# Exploring changes to a minibinder against a DUF2442 protein

The target was a bacterial DUF2442 domain-containing protein.

Target sequence: MFHKVKTVRPLAEYTLLVDFMTGERKHYYILPLLSRFDTFRTLTQIKGLFEQVKVGAGGYGVSRNDEVDLSCSELYENGVSI

Starting minibinder: MRLTPRELHVGRTRSGLYDLALIFRDDDGRQHDLELTLSRRSAARFVRAVRREAPGATVRIPPEASELANVEKFPLN

Structure prediction before any mutation:
């Protein structure tokens, strides 16, 4: 089941505020992600890139380019409910 | 009505299955989605089929599903 993303908002300290279509809200932390997947290091290395992530078509994930691609499943399963 | 495939999204579930969404556009630009939940093997076959049959579509394989991309690089006989 897809936990489709409605909106994403970059916050301080490389934290994403993720609102899901169901109304659920989670914080998703990028820094722990870097220990799991090296491809996300550009979010901390390229100035302004983190702030430019956007919800993809249909809410199936958030991305900025092909290397920065977080599925809605990743955001839901590894996000922290608020 | 004619549907053109544009994007394939993949997500891995906690149960070890794969959620796939194939996004189509019709002639008016309206979005249509096909959503599937498949085993690892079936998901890999679906990704390969989309890459082969819809080469203009973007296939987005996130890192948590990277094993599907590895099967793509080693074709099965």
């Amino acid at each position: 089941m897809f936990h489709k993303v409605k909106t994403v908002r970059p916050l301080a300290e490389y934290t994403l505020l993720v609102d899901f279509m169901t109304g659920e809200r989670k914080h998703y932390y990028i820094l722990p992600l870097l220990s799991r997947f090296d491809t996300f290091r550009t979010l901390t290395q390229i100035k302004g890139l983190f702030e430019q992530v956007k919800v993809g078509a249909g809410g199936y994930g958030v991305s900025r380019n092909d290397e920065v691609d977080l599925s809605c499943s990743e955001l839901y399963e590894n996000g922290v409910s608020i | 009505m004619r549907l053109t495939p544009r994007e394939l999204h993949v997500g891995r579930t906690r149960s070890g299955l794969y959620d796939l969404a194939l996004i189509f556009r019709d002639d008016d630009g309206r979005q249509h989605d096909l959503e599937l939940t498949l085993s690892r093997r079936s998901a890999a076959r679906f990704v390969r089929a989309v890459r082969r049959e819809a080469p203009g579509a973007t296939v987005r394989i996130p890192p948590e599903a990277s094993e599907l991309a590895n099967v793509e690089k080693f074709p099965l006989n």

All structures and shifts in binding described here were predicted by computation, and none was measured.

## Candidate 1

Leucine in place of the binder's Asp19 and methionine in place of Glu35 were assessed together, and the candidate was predicted to bind far less strongly than its parent, the starting design. Asp19 had hydrogen-bonded to the backbone of target Met1, while Glu35 had formed a salt bridge with target Lys4 and a hydrogen bond with target Tyr60. Neither nonpolar replacement could supply those bonds, a plausible cause, although the candidate's position on the target was uncertain.

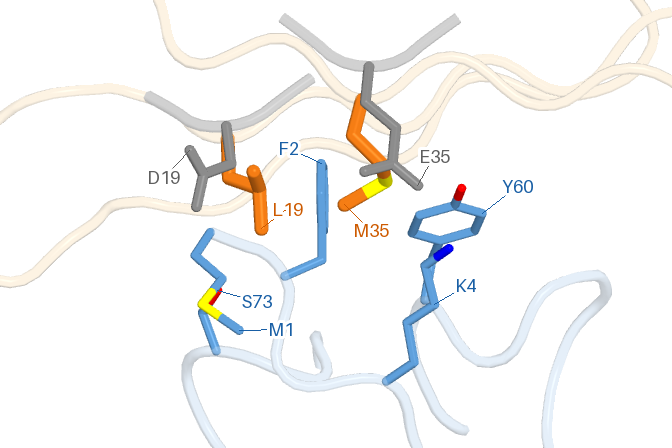
Leucine and methionine in place of Asp19 and Glu35, overlaid on the parent's pose, with old side chains gray, new ones orange, and target residues including Met1, Lys4 and Tyr60 blue. Dashes in these pictures mark polar contacts in a single prediction; a bond that most other predictions lack is treated as absent in the text.

## Candidate 2

With tryptophan in place of Leu20 and threonine in place of Glu64, the binder's predicted engagement with the target faded. Leu20 had only grazed target Phe2. Glu64 had hydrogen-bonded to target Ser71, but lay near the like charge of target Glu74. Any relief from removing that repulsion seemed to be outweighed, and no reliable structure emerged to show how.

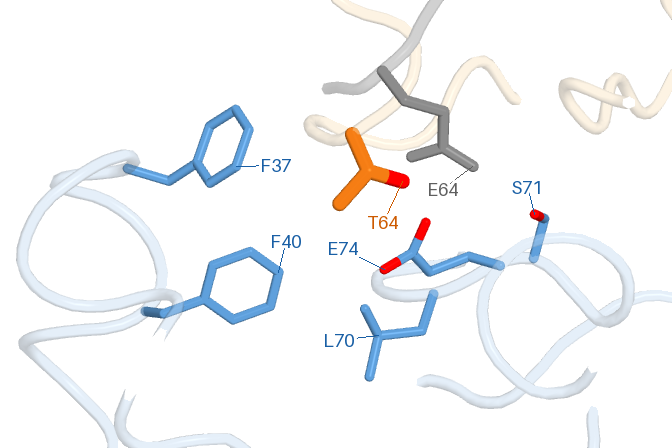
Threonine in place of Glu64, with target Phe37, Ser71 and Glu74.

## Candidate 3

Next came tyrosine in place of the binder's Asp19, which greatly worsened predicted binding. From the second strand, the aspartate had rested against target Phe2 and bonded to the backbone of target Met1. The new contacts were unresolved, but the result suggested that a large ring was a poor substitute for a short, acidic side chain here.

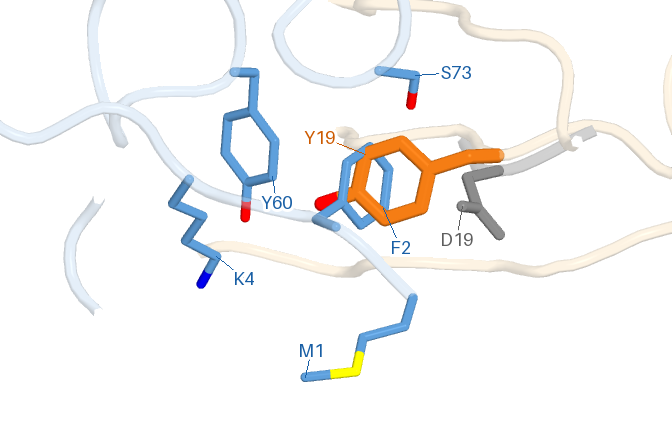
Tyrosine in place of Asp19, overlaid on the parent's pose beside target Met1, Phe2 and Ser73.

## Candidate 4

Carrying lysine in place of the binder's Thr13 and tryptophan in place of Asp33, the modelled complex appeared less stable than the parent's. Thr13 had made no lasting contact, whereas Asp33, on the third strand, had touched and hydrogen-bonded to target Tyr60. Disturbing that pairing seemed the likelier cause, though the changes were not separated and the binder could not be placed reliably.

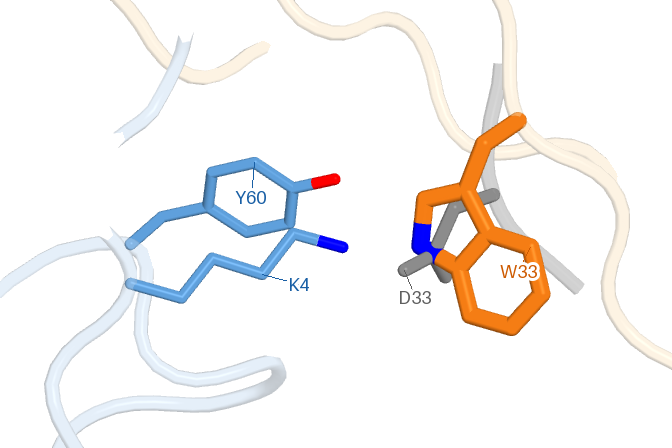
Tryptophan in place of Asp33, with target Lys4 and Tyr60.

## Candidate 5

A binder with lysine in place of Glu7 and arginine in place of Asp33 was computed to bind much more weakly than the parent. Glu7 had merely brushed target Ala57, while Asp33 had held target Tyr60. No dependable arrangement was found. Reversing both charges may have cost the tyrosine's hydrogen bond and brought positive charge too near target Lys4.

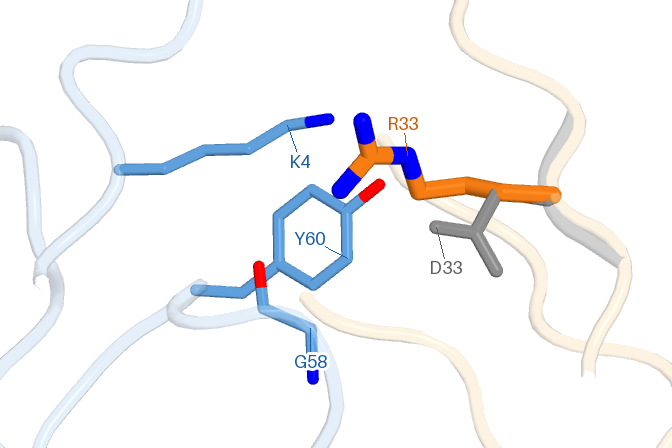
Arginine in place of Asp33, overlaid on the parent's pose near target Lys4, Gly58 and Tyr60.

## Candidate 6

With arginine in place of Thr13 and lysine in place of Arg14, the binder's engagement was predicted to intensify. Arg13 made light contact with target Met1 and Glu77, where threonine had found no steady partner. Lys14 kept the old arginine's packing and hydrogen bond with target Glu77, and added a bond from its own backbone. A better-seated loop may explain the gain, though neither change could be credited alone. Both were carried forward in the new parent.

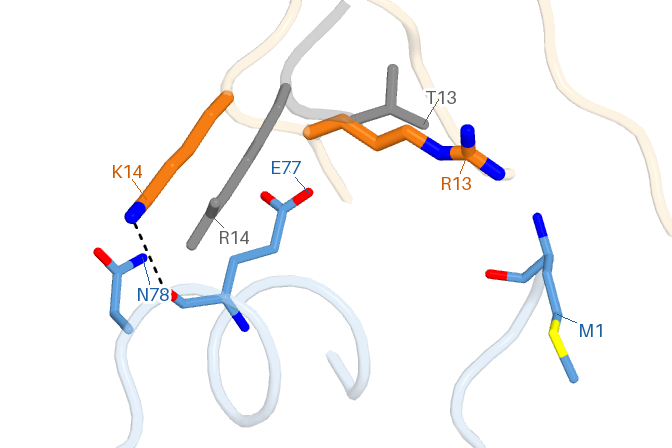
Arginine and lysine in place of Thr13 and Arg14, with target Met1, Glu77 and Asn78.

## Candidate 7

The next change, arginine in place of the binder's Gln31, made predicted binding far worse. The third-strand glutamine had only skimmed target Ala57 and Gly58, and the candidate yielded no trustworthy complex. Such faint contacts did not explain so large a loss.

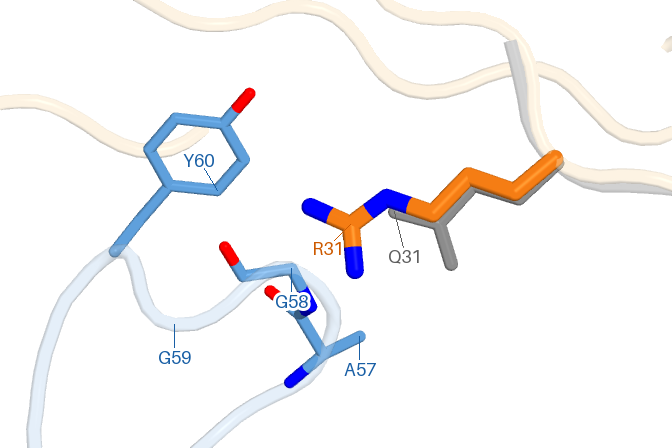
Arginine in place of Gln31, overlaid on the parent's pose beside target Ala57, Gly58 and Tyr60.

## Candidate 8

With tyrosine in place of the binder's Asp19 and tryptophan in place of Ala21, the computed complex appeared far less stable than the parent's. In this parent, Asp19 had touched target Phe2 and hydrogen-bonded to target Ser73, while Ala21 had nestled against target Phe2 and Tyr60. The new geometry was uncertain, but two bulky rings on one face of the strand probably crowded the interface. The tyrosine had already fared badly alone.

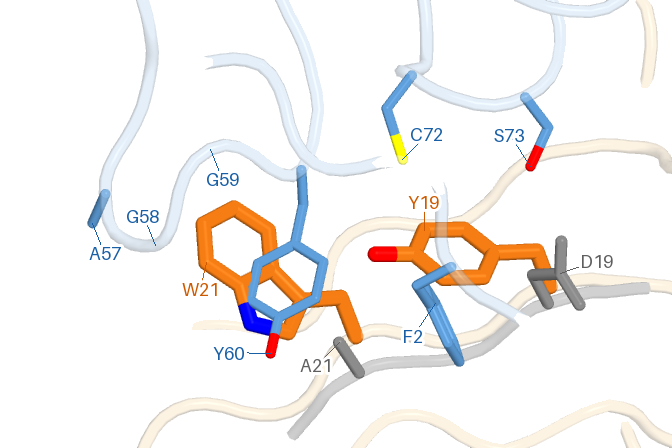
Tyrosine and tryptophan in place of Asp19 and Ala21, overlaid on the parent's pose with target Phe2, Tyr60 and Ser73.

## Candidate 9

Leucine in place of Gly11 and tryptophan in place of Asp33 gave a binder expected to bind far less strongly than the parent. Gly11, on the first strand, had lightly touched target Ser71 and Ser73, where leucine may have lacked room. Tryptophan again removed the carboxylate that had bonded to target Tyr60. Without a credible bound structure, either change could have been responsible.

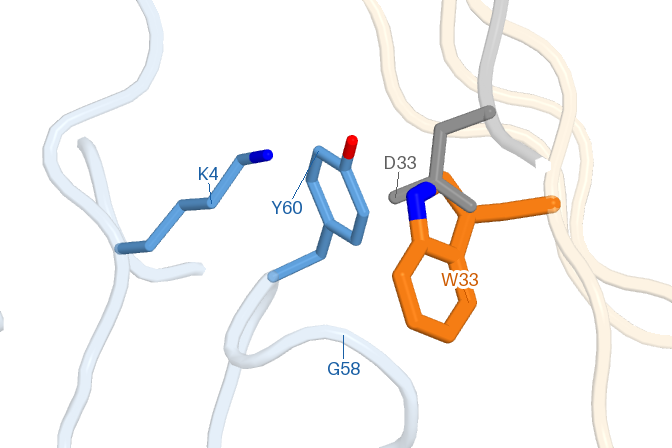
Tryptophan in place of Asp33, with target Lys4, Gly58 and Tyr60.

## Candidate 10

With glycine in place of Ala21 and arginine in place of Glu35, the binder's predicted engagement fell steeply. Glycine removed the methyl group that had met target Phe2 and Tyr60, and arginine put a positive charge where glutamate had paired with target Lys4. Lost packing and charge repulsion were both plausible causes, though no clear binding mode remained to inspect.

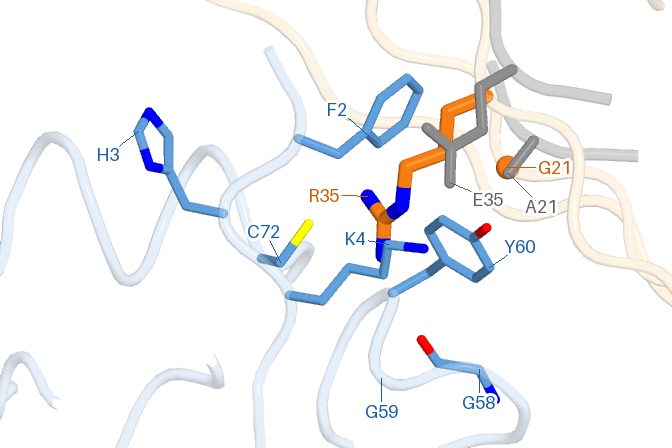
Glycine and arginine in place of Ala21 and Glu35, overlaid on the parent's pose with target Phe2, Lys4 and Tyr60.

## Candidate 11

Then came lysine in place of the binder's Pro63, which worsened predicted binding. This loop proline had leaned on target Phe37 and Phe40. Lysine kept both contacts and also reached target Thr39, but the binder's neighbouring Pro62 lost its packing against target Asp69. Proline restricts the backbone, so its value may have lain partly in shaping the loop.

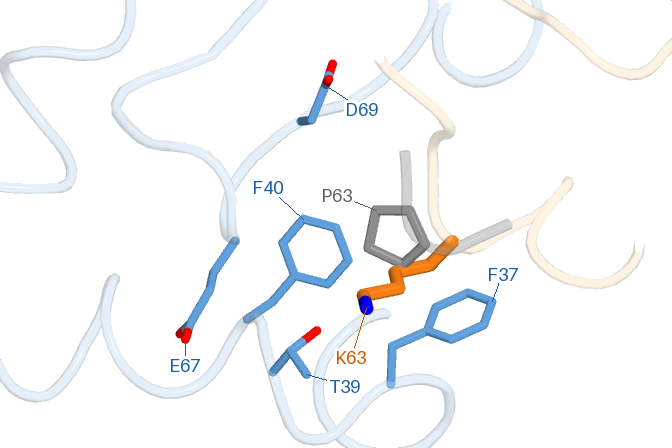
Lysine in place of Pro63, with target Phe37, Thr39, Phe40 and Asp69.

## Candidate 12

Carrying tyrosine in place of the binder's Ala21 and lysine in place of Arg60, the modelled complex looked much less stable than the parent's. Ala21 had fitted against target Phe2 and Tyr60, and Arg60, on the fourth strand, had formed a salt bridge with target Asp69. Since lysine preserved the charge, crowding by tyrosine seemed the likelier problem, although the candidate's placement was too uncertain to confirm it.

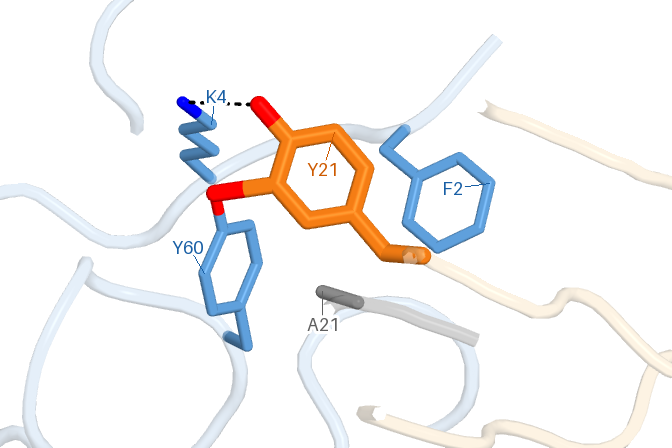
Tyrosine in place of Ala21, with target Phe2, Lys4 and Tyr60.

## Candidate 13

Aspartate in place of the binder's Ser39 and isoleucine in place of Val59 were assessed together, and the candidate was predicted to bind more strongly than the parent. Neither loop position 39 nor fourth-strand position 59 touched the target consistently, before or after, and the binder's Ala21 lost contact with target Phe2. The contacts therefore did not explain the gain, which may have arisen within the binder's own fold. Both changes passed into the new parent.

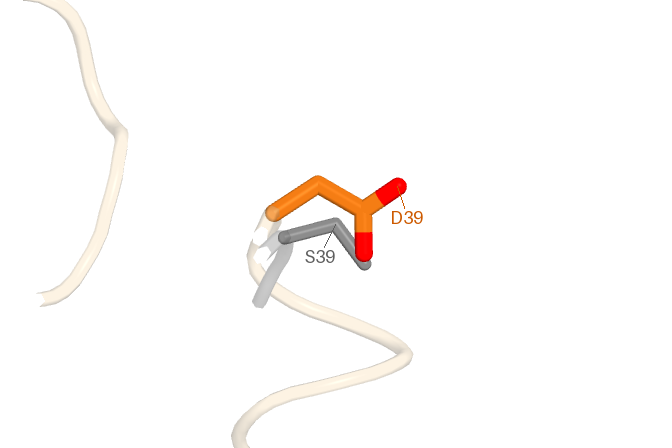
Aspartate in place of Ser39, with no target residue near enough to be drawn.

## Candidate 14

With lysine in place of Leu17 and valine in place of Pro63, the binder's modelled engagement weakened. Position 17 had no regular target partner either way. Valine kept proline's contact with target Phe37 and gained a backbone hydrogen bond with target Asp69, but lost target Thr39 and Phe40. Further new contacts, including the binder's Pro62 against target Leu70, did not compensate. Proline again seemed the better fit, although Lys17 may have contributed to the loss.

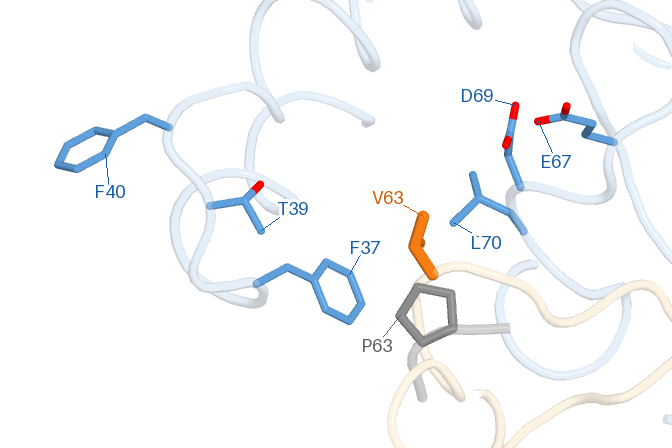
Valine in place of Pro63, with target Phe37, Thr39, Phe40 and Asp69.

## Candidate 15

The next pair, alanine in place of the binder's Arg12 and glutamate in place of Leu36, sharply worsened predicted binding. Arg12 had made glancing contact with target Ser71, Ser73 and Glu77, and Leu36 with target Phe2. These contacts offered little explanation, and no convincing complex emerged. A charge at a formerly hydrophobic strand position may have unsettled the binder's fold.

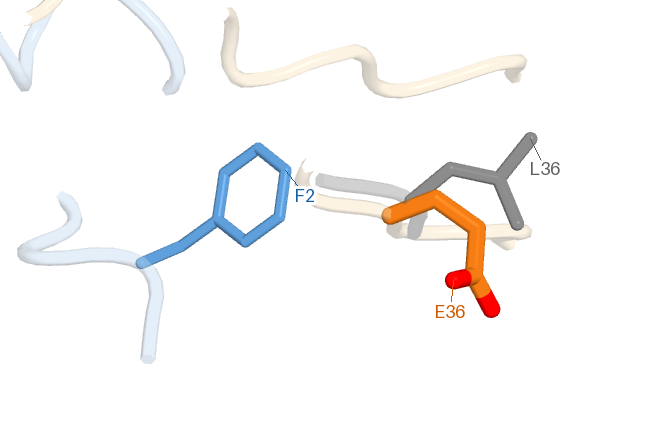
Glutamate in place of Leu36, overlaid on the parent's pose near target Phe2.

## Candidate 16

Bearing tryptophan in place of the binder's Ile23, the computed complex appeared far less stable than the parent's. The second-strand isoleucine had lain against target Ala57 and Tyr60, whereas tryptophan kept only Ala57. Elsewhere, the binder's Ala21 regained target Phe2 and its Asp33 formed a salt bridge with target Lys4. The loss despite these additions suggested that a compact fit against the target's tyrosine mattered more.

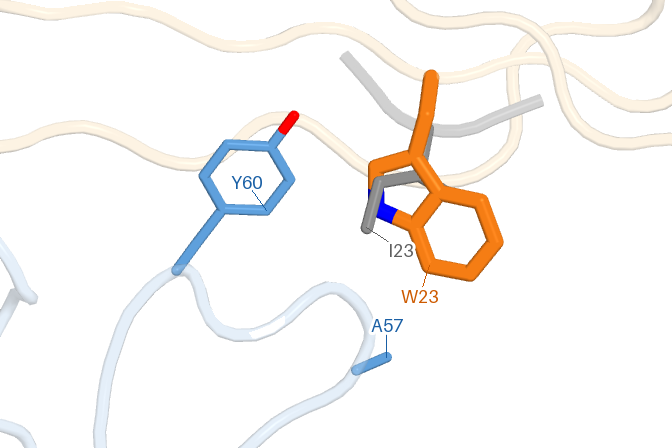
Tryptophan in place of Ile23, with target Ala57 and Tyr60.

## Candidate 17

A binder with methionine in place of Glu64 was predicted to bind more strongly than the parent. Glutamate had touched target Phe37 and hydrogen-bonded to target Ser71, while sitting close to the negative charge of target Glu74. Methionine gave up the hydrogen bond but settled among target Leu33, Phe37, Phe40, Leu70 and Glu74. Its flexible, neutral chain probably filled a largely hydrophobic pocket while relieving repulsion. This candidate became the parent.

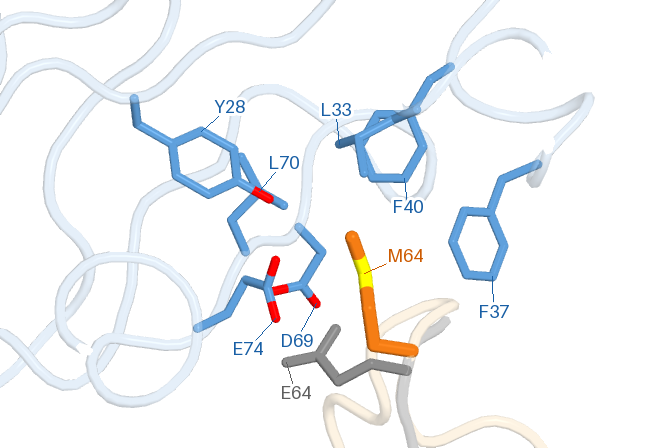
Methionine in place of Glu64, with target Leu33, Phe37, Phe40, Leu70 and Glu74.

## Candidate 18

With leucine in place of both Glu35 and Met64, the binder's predicted engagement dropped greatly. Leu35 still touched target Phe2 but lost target Lys4 and Tyr60, and Leu64 met only target Thr39, outside the pocket. The whole binder shifted: its Arg13 gained a salt bridge with target Glu77, among other new contacts, while its Lys14 lost hold of that residue. The missing carboxylate, leucine's shorter branched shape, or both may have driven the shift.

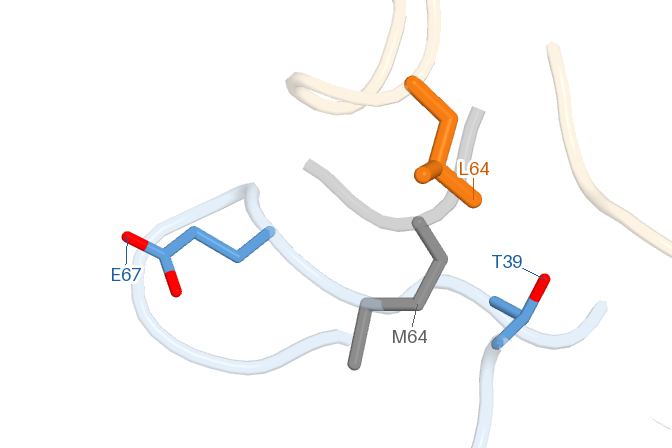
Leucine in place of Met64, with the parent overlaid on the new pose near target Thr39 and Glu67.

## What the predictions favored

Candidate 17 was the best design overall, with far better predicted binding than the start. It carried arginine in place of Thr13, lysine in place of Arg14, aspartate in place of Ser39, isoleucine in place of Val59 and methionine in place of Glu64.

Final minibinder: MRLTPRELHVGRRKSGLYDLALIFRDDDGRQHDLELTLDRRSAARFVRAVRREAPGATIRIPPMASELANVEKFPLN

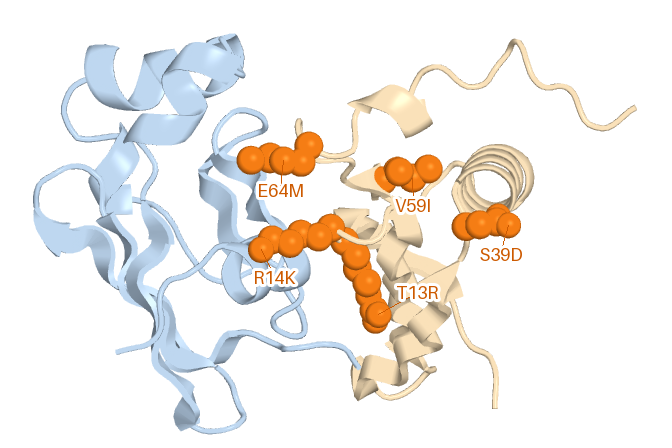
The whole final complex, with the target pale blue, the binder pale orange, and side chains that differ from the start as orange spheres.

Around target Phe2 and Tyr60, the predictions favored a compact strand surface. The binder's His9, Ala21 and Ile23 packed against the tyrosine, and its acidic Asp33 and Glu35 hydrogen-bonded to it. Glu35 also paired with target Lys4, while the binder's short Asp19 met target Phe2 and Ser73.

Beyond that surface, they favored the binder's Arg13 and Lys14 together at target Glu77, and retained its positive Arg60 opposite target Asp69. The hydrophobic patch around target Phe37 and Phe40 was best served by a rigid proline at binder position 63 and a flexible, nonpolar methionine at 64.

The changes to avoid, by prediction, were large rings at binder positions 19 and 23, arginine at 31 and replacement of Pro63. Resizing Ala21 or removing the acids at 33 and 35 also fared poorly, though these were tried only alongside other changes. Overall, the predictions favored keeping the strand face compact and its acids intact, and adding hydrophobic contact where the target offered a pocket for it.